# Replacements in a Nanobody Facing a Bacterial tRNA (Guanine-N(7)-)-Methyltransferase

The target is a bacterial tRNA (guanine-N(7)-)-methyltransferase.

Target sequence: MPLASAADQGTQTGTDSGANPGSSSRSQSGLRPIRSFVLREGRLTTAQARACRELWPRYGVDWQPGVRLDLPALFQHGFQHGTGDCPRPVVLEIGFGNGEALAELAATQPGQDFLGIEVHRPGVGHLLLEAARRELTNLRVLRADATQVLADGLAAASLAQVNLFFPDPWPKTRHHKRRIVQPAFVATLAQVLAPGGHFHAVTDWAPYAEHMLAVLEAASDDFVNVTGRGAFAPRPPTRPLTRFERRGTGRGHRVFDLIYQRR

Starting nanobody, numbered sequentially like the target: QVQLVESGGGLVQPGRSLRLSCAASGYSVSRNAMAWYRQAPGKQRELVASIFIDGSTYYADSVKGRFTISRDNGKNTVYLQMNSLKPEDTAVYYCNVLLGGYWGQGTQVTVSS

Modelled complex:
Amino acid sequence: MPLASAADQGTQTGTDSGANPGSSSRSQSGLRPIRSFVLREGRLTTAQARACRELWPRYGVDWQPGVRLDLPALFQHGFQHGTGDCPRPVVLEIGFGNGEALAELAATQPGQDFLGIEVHRPGVGHLLLEAARRELTNLRVLRADATQVLADGLAAASLAQVNLFFPDPWPKTRHHKRRIVQPAFVATLAQVLAPGGHFHAVTDWAPYAEHMLAVLEAASDDFVNVTGRGAFAPRPPTRPLTRFERRGTGRGHRVFDLIYQRR
Amino acid sequence: QVQLVESGGGLVQPGRSLRLSCAASGYSVSRNAMAWYRQAPGKQRELVASIFIDGSTYYADSVKGRFTISRDNGKNTVYLQMNSLKPEDTAVYYCNVLLGGYWGQGTQVTVSS
């Protein structure tokens, strides 16, 4: 989900299981699945699909709802920890799309471990091939519903950072409840982030940027804006510039970063 | 090449003070939110203090009123003034940008009689 452009801003791109939800019939029991609002990668070839299946044992995580992940164990096979050291900080990216940003972050930040969640199979496949090409040793991938992983799979205070890059903005008013950044989601982030951990969201859809700002500012018991109250952040030097972001800025669209520290 | 180098640690008695320094190269301390972290033996690394881009600060409850984070933009350096030190402050202290991923060796602070 990390990339969007203004040219792609308003078409409902939800393609899950064939139920384009009648928004009024949504179950009261759960959040909607997280979906990417990025350009979809093309289908993998048969040979690429075989390569991705062969790469799953190295990078993939087999996870079921109700199971707690053992984050240190997920990364242990490629990472050495000295006697008395704690595991490396874990960074989660929700909805990584084709994984361009996530792969770059993992490559340039070897002192951290990266967990990616995405439901879109071609996006997962693309990231696995890129991770293998780059020989990454600090990346694990889940193909799962991020809201279930946040609810069941992550211990309290287990994450150093959560990234949400270019989530689907759902531009039509009747679909705004589908936006992932809501008070309940922010409350869940506060539970899984360690004190001093960070939430980093990015969008190029100005109304959604204002929505996220309002929701996060209202959560002031749990989060503080690292730029200043009510402010969008300047682009941090560590956030990769992706092909999708370049296309949007080439059309004159502003990109909004929001960065909050968990109290 | 980006580097953050911590210094100023040492062995001190309870109640005394230390000042830690973090010299940055490759990052601007005025254009990034900066923080001090610490890690005691057998514990998770924890945030101690932050200085945000607008100059506002945040402190962990365990150090409020005793520690002060500051920066000198001309020297591209971040400081942690630690007063009224307690044995519980014993840890390796690290400086970092808030979204940074590299962790150096840090500087050891030991508070004991």

All structures and binding outcomes described here are computed; none has been measured.

1. The first design carries D54V. In the starting nanobody, Asp54 sits in CDR2 and rests against the target's Gly228, in a loop. The design is predicted to bind far more weakly than the start, which remains the running best. The model finds no reliable placement for Val54, so there are no new contacts to compare. Losing the acid's polarity and negative charge is a possible cause.

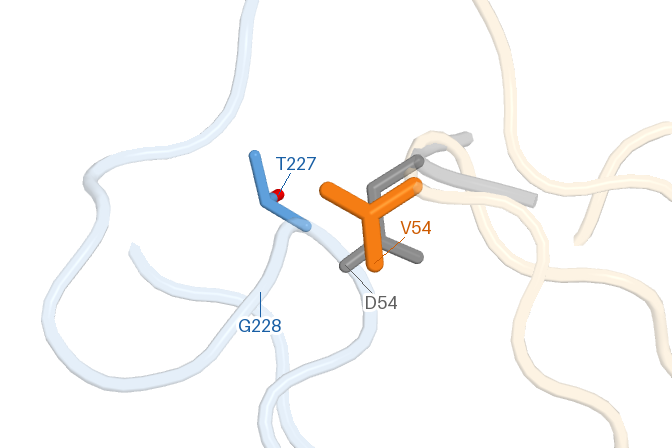
D54V, with the target's Thr227 and Gly228; the old side chain is gray, the new one orange and the target's residues blue. The close-ups each come from a single predicted structure, whose polar contacts are dashed; a bond that most other predictions lack is treated as absent in the text.

2. The next replacement is Y58D, near the end of CDR2, where Tyr58 lies against the target's Arg263. This design ranks better in the predictions and becomes the running best, so Asp58 is carried forward. Asp58 forms a salt bridge with Arg263, and the backbone of the binder's Asp54 now hydrogen-bonds with that of the target's Thr227. Opposite charges probably suit this spot better than the tyrosine's ring did.

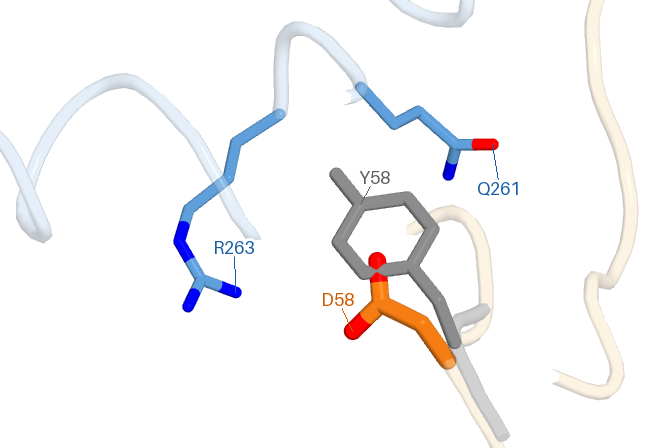
Y58D, with the target's Gln261 and Arg263.

3. I53L exchanges one hydrophobic side chain for another of the same size but different shape. In CDR2, Ile53 touches the target's Thr227 and Pro234, while its backbone pairs with that of Val226. The design is expected to be a weaker binder, and the running best stands. Leu53 still reaches Thr227 and Pro234, but the backbone hydrogen bond with Val226 is gone, which may account for the loss.

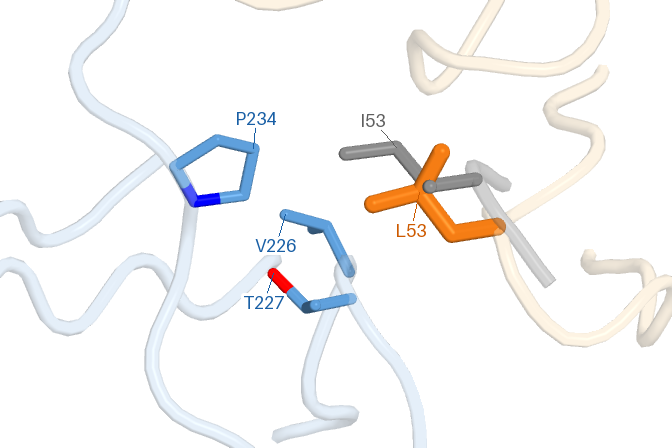
I53L, with the target's Val226, Thr227 and Pro234.

4. In CDR3, G101D gives a side chain to a glycine that makes only slight contact with the target's Gln109, Gln112 and Thr238. The prediction is far worse than for the running best, which is kept. No dependable pose emerges for Asp101. All three target neighbors are uncharged, so the new negative charge probably finds no partner to repay the cost of burying it.

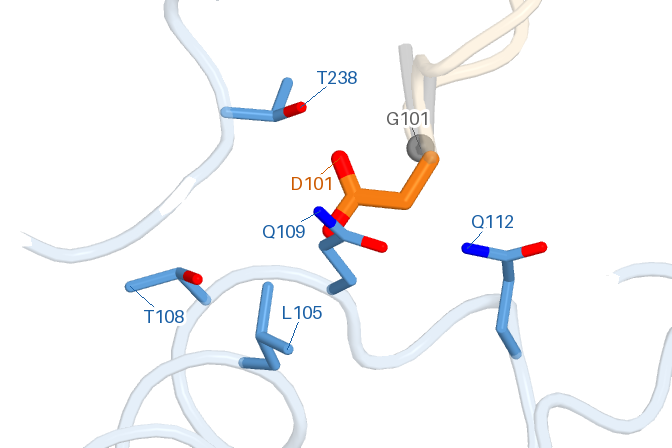
G101D, laid onto the earlier design's pose, with the target's Leu105, Thr108, Gln109, Gln112 and Thr238.

5. L98V trims a CDR3 side chain that touches the target's His198, in a strand, and Val226, in a loop. The design ranks far better by prediction, and Val98 joins Asp58 in the running best. Val98 keeps His198 but loses Val226, while the binder's Gln44 newly meets the target's Cys86. These contacts don't explain so large a gain; the smaller side chain may simply relieve crowding.

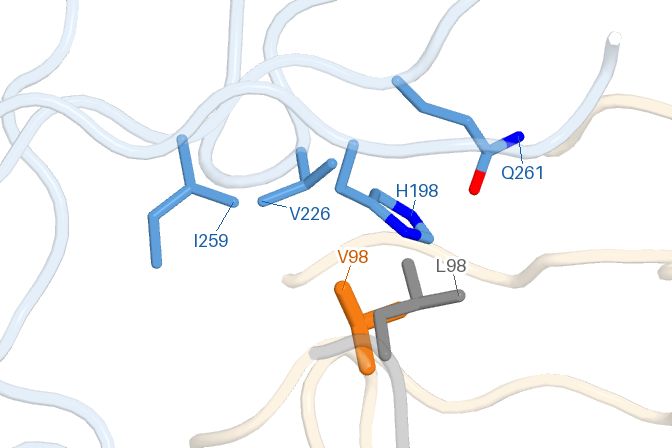
L98V, with the target's His198, Val226, Ile259 and Gln261.

6. Three CDR3 replacements come together: V98I, L99N and Y102L. Val98 touches the target's His198. Leu99 spans Gln161, His198, His200, Pro236 and Ile259, and its backbone hydrogen-bonds to Thr238. Tyr102 has no lasting target contact. Predicted binding is essentially unchanged, so the running best stays. Ile98 touches both His198 and Val226, Asn99 hydrogen-bonds to His200 but otherwise keeps only Ile259, and Leu102 just grazes Thr108. Elsewhere, the binder's Gln39 replaces Gln44 at Cys86, and its Trp103 reaches Pro89 and Gln112. Gains and losses may cancel, but the three effects can't be separated.

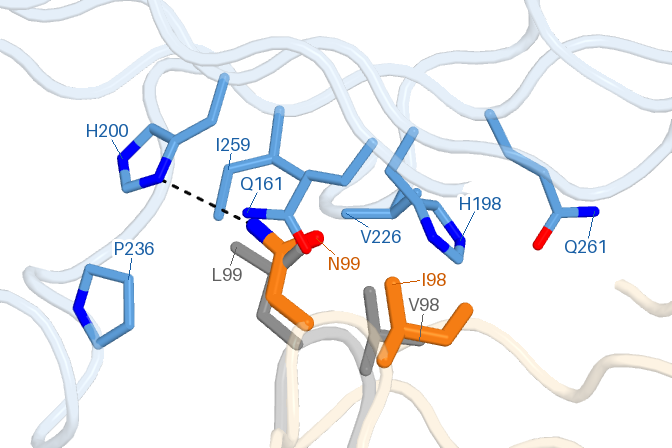
V98I and L99N, with the target's Gln161, His198, His200, Val226, Pro236, Ile259 and Gln261.

7. This design combines F52A in CDR2 with G100S and G101P in CDR3. Phe52 lies against the target's Val224, Val226 and Gln261; Gly100 lightly meets Thr238, and Gly101 lightly meets Gln109 and Thr238. The combination ranks better in the predictions, and all three replacements are carried forward. Ala52 keeps only Val226, Ser100 has no steady contact, and Pro101 rests on Gln109 and Gln112. The binder's Tyr37 side chain now hydrogen-bonds to the backbone of the target's Gly196, and Val98 regains Val226; the contacts of Gln44 with Cys86 and of Leu99's backbone with Thr238 disappear. Removing the bulky ring may let the binder settle closer, but no single replacement can claim the gain.

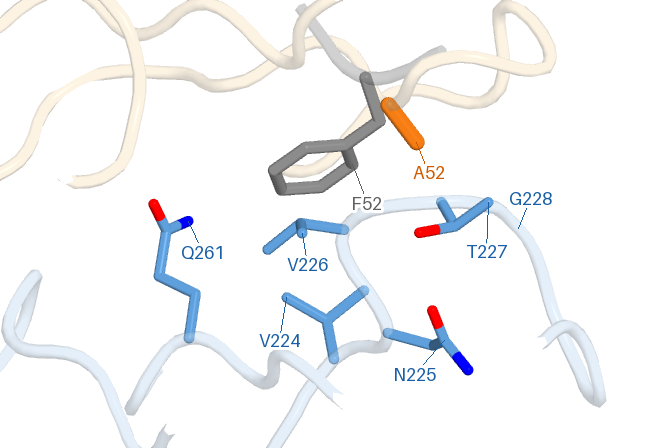
F52A, with the target's Val224, Asn225, Val226, Thr227, Gly228 and Gln261.

8. A33M lengthens a small CDR1 side chain that sits against the target's Val226. The design is predicted to bind far more weakly, leaving the running best in place. Met33 keeps Val226 and adds Gln261, and the binder's Tyr27 gains Pro237. In exchange, Val98 loses Val226 and Pro101 loses Gln112. The longer side chain probably crowds its surroundings, costing contacts made by its neighbors.

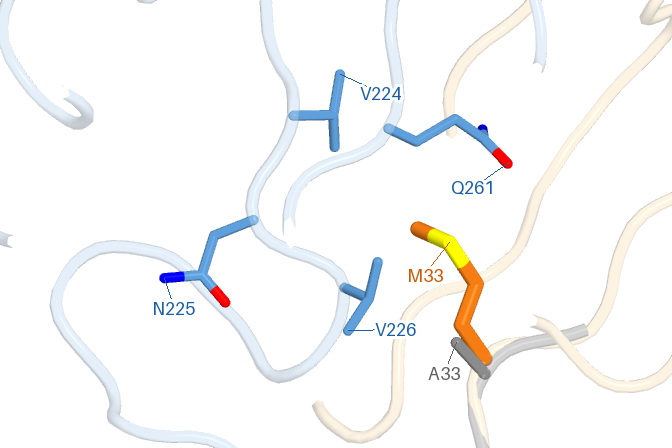
A33M, with the target's Val224, Asn225, Val226 and Gln261.

9. S50T and D54E in CDR2 are joined by Y102F in CDR3. Ser50 hydrogen-bonds to the target's Gln261, Asp54 touches Gly228 and pairs through its backbone with Thr227, and Tyr102 brushes Thr108. The design ranks far worse by prediction, so the running best holds. All three new residues retain these contacts, and Thr50 also lies against Gln261. The binder's Tyr27 gains Pro237, but its Tyr37 loses both its hydrogen bond and its packing at Gly196. That loss may contribute, though nothing shows which replacement causes it.

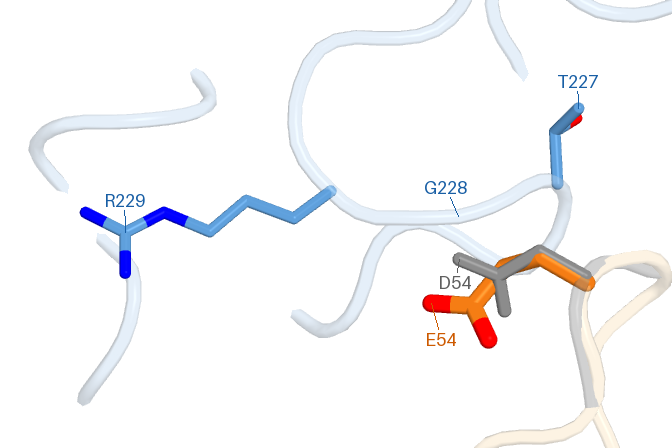
D54E, with the target's Thr227, Gly228 and Arg229.

10. L99P alters the CDR3 leucine that reaches the target's Gln161, His198, His200, Pro236 and Ile259. It is predicted to weaken binding, and the running best is unchanged. Pro99 keeps only His198, and the binder's Ser50 loses its hydrogen bond to Gln261. The smaller, more rigid proline probably can't cover the surface that leucine does.

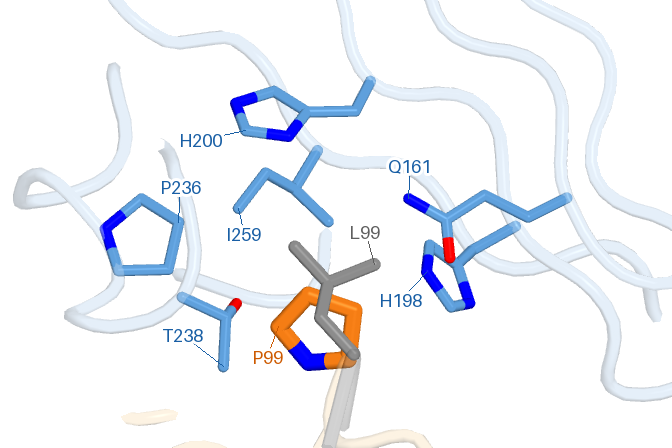
L99P, with the target's Gln161, His198, His200, Pro236, Thr238 and Ile259.

11. A35N in CDR1 accompanies I53G and D54K in CDR2. Ala35 makes slight contact with the target's Gln261; Ile53 touches Thr227 and Pro234 and pairs through its backbone with Val226; Asp54 meets Gly228 and pairs through its backbone with Thr227. The design is expected to be a far weaker binder and is not adopted. Asn35 hydrogen-bonds to Gln261, and Lys54 keeps both of Asp54's contacts. Gly53 keeps its backbone bond but, lacking a side chain, no longer touches Thr227 or Pro234. The binder's Tyr37 also loses Gly196, and Ala52 loses Val226. Lost hydrophobic contact is a plausible cause, but the replacements are not tested separately.

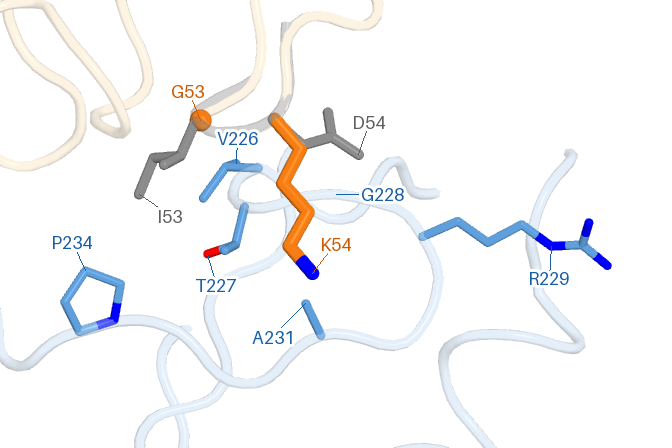
I53G and D54K, with the target's Val226, Thr227, Gly228, Arg229, Ala231 and Pro234.

12. Y27N replaces a CDR1 tyrosine that, in the running best, only skims the target's Pro237 and Thr238. Predicted binding is about the same, and the running best is retained. Asn27 has no steady target contact, and the binder's Leu99 loses Gln161. The tyrosine contributed little contact here, which probably explains why its removal matters so little.

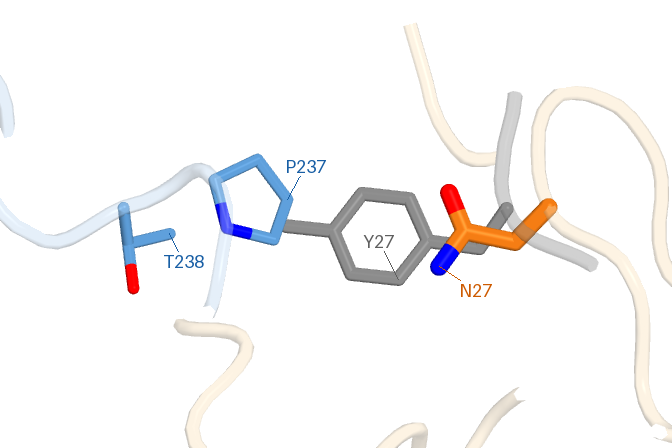
Y27N, with the target's Pro237 and Thr238.

13. A33N returns to the CDR1 alanine beside the target's Val226, this time with a polar side chain. The design ranks far worse in the predictions and is set aside. The model can't place Asn33 reliably. An amide facing hydrophobic Val226 is probably a poor match, and it is also larger than alanine.

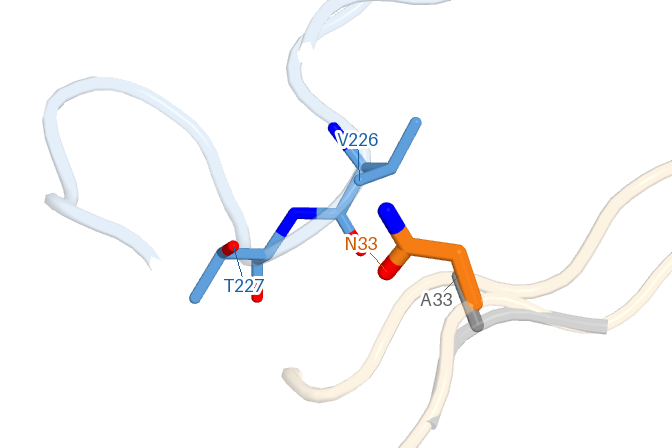
A33N, laid onto the earlier design's pose, with the target's Val226 and Thr227.

14. Y27N appears again, now with I53E in CDR2 and V98N in CDR3. Tyr27 skims the target's Pro237 and Thr238; Ile53 touches Thr227 and Pro234 and pairs through its backbone with Val226; Val98 touches His198 and Val226. The prediction is far worse than for the running best, which survives. No trustworthy pose is found. Since Y27N alone changes little, suspicion falls on the two polar replacements at hydrophobic positions, without showing how much each contributes.

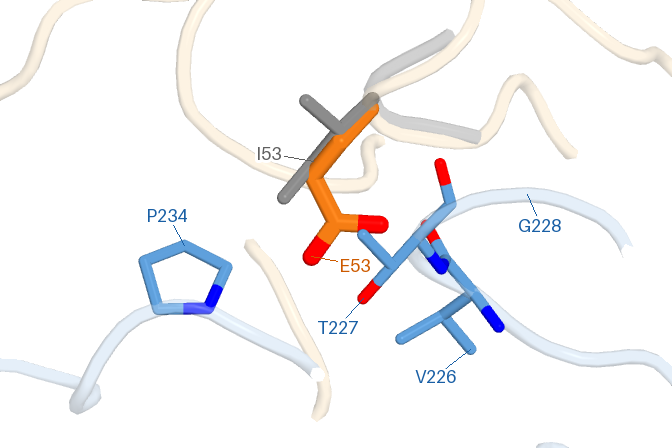
I53E, laid onto the earlier design's pose, with the target's Val226, Thr227, Gly228 and Pro234.

15. V98R puts a long, positively charged side chain where Val98 touches the target's His198 and Val226. It is predicted to weaken binding greatly, and the running best remains. Arg98 has no dependable placement. Its size and charge both look unsuited to a site that accepts compact valine.

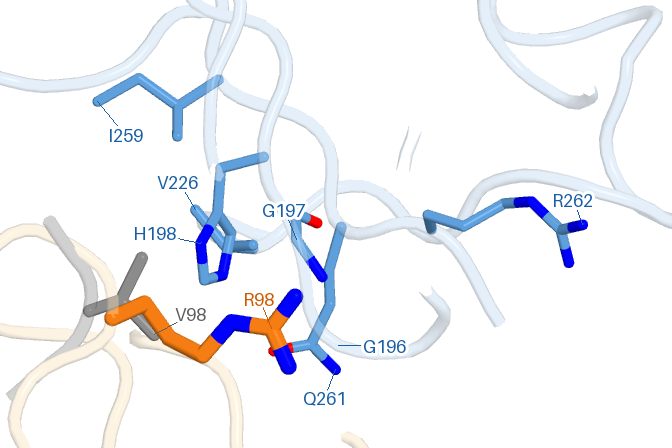
V98R, laid onto the earlier design's pose, with the target's Gly196, Gly197, His198, Val226, Ile259, Gln261 and Arg262.

The overall best is the seventh design, which carries Y58D, L98V, F52A, G100S and G101P. It ranks far better than the start by prediction, and the model places its interface with confidence.

Final sequence: QVQLVESGGGLVQPGRSLRLSCAASGYSVSRNAMAWYRQAPGKQRELVASIAIDGSTDYADSVKGRFTISRDNGKNTVYLQMNSLKPEDTAVYYCNVVLSPYWGQGTQVTVSS

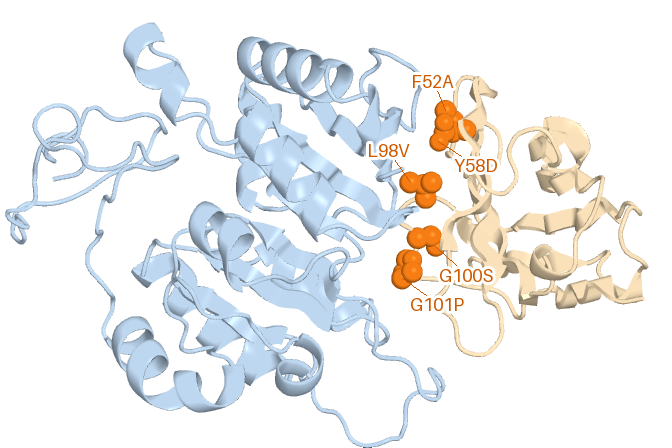
The whole final complex, with the target pale blue, the binder pale orange and the side chains that differ from the start as orange spheres.

What this target wants from a binder

The predictions favor a compact, hydrophobic center around the target's Val226 and His198. Binder position 98 does best with valine; arginine there fares badly. Position 33 favors alanine, since both a longer and a polar side chain cost much predicted binding. Alanine at position 52 belongs to the best design, though its own share of the gain is unknown.

Around this center, isoleucine at position 53 offers both hydrophobic contact and backbone pairing, and even leucine is predicted to be worse. Leucine at position 99 covers a broad patch that proline can't; asparagine was tolerated only alongside other replacements, so its own effect is unclear.

At the edge, an acid at position 58 suits the target's Arg263. Aspartate is also the safest choice at position 54: valine is predicted to be much worse, while glutamate and lysine were tried only within combinations that failed to improve the ranking. Serine at position 50 and tyrosine at position 37 add hydrogen bonds to Gln261 and Gly196 that seem worth keeping.

Position 101 disfavors aspartate near the target's neutral glutamines, whereas proline is accepted in the best design. Position 27 appears free to vary between tyrosine and asparagine. Above all, the predictions advise against adding bulk, or unpaired polar or charged groups, beside Val226.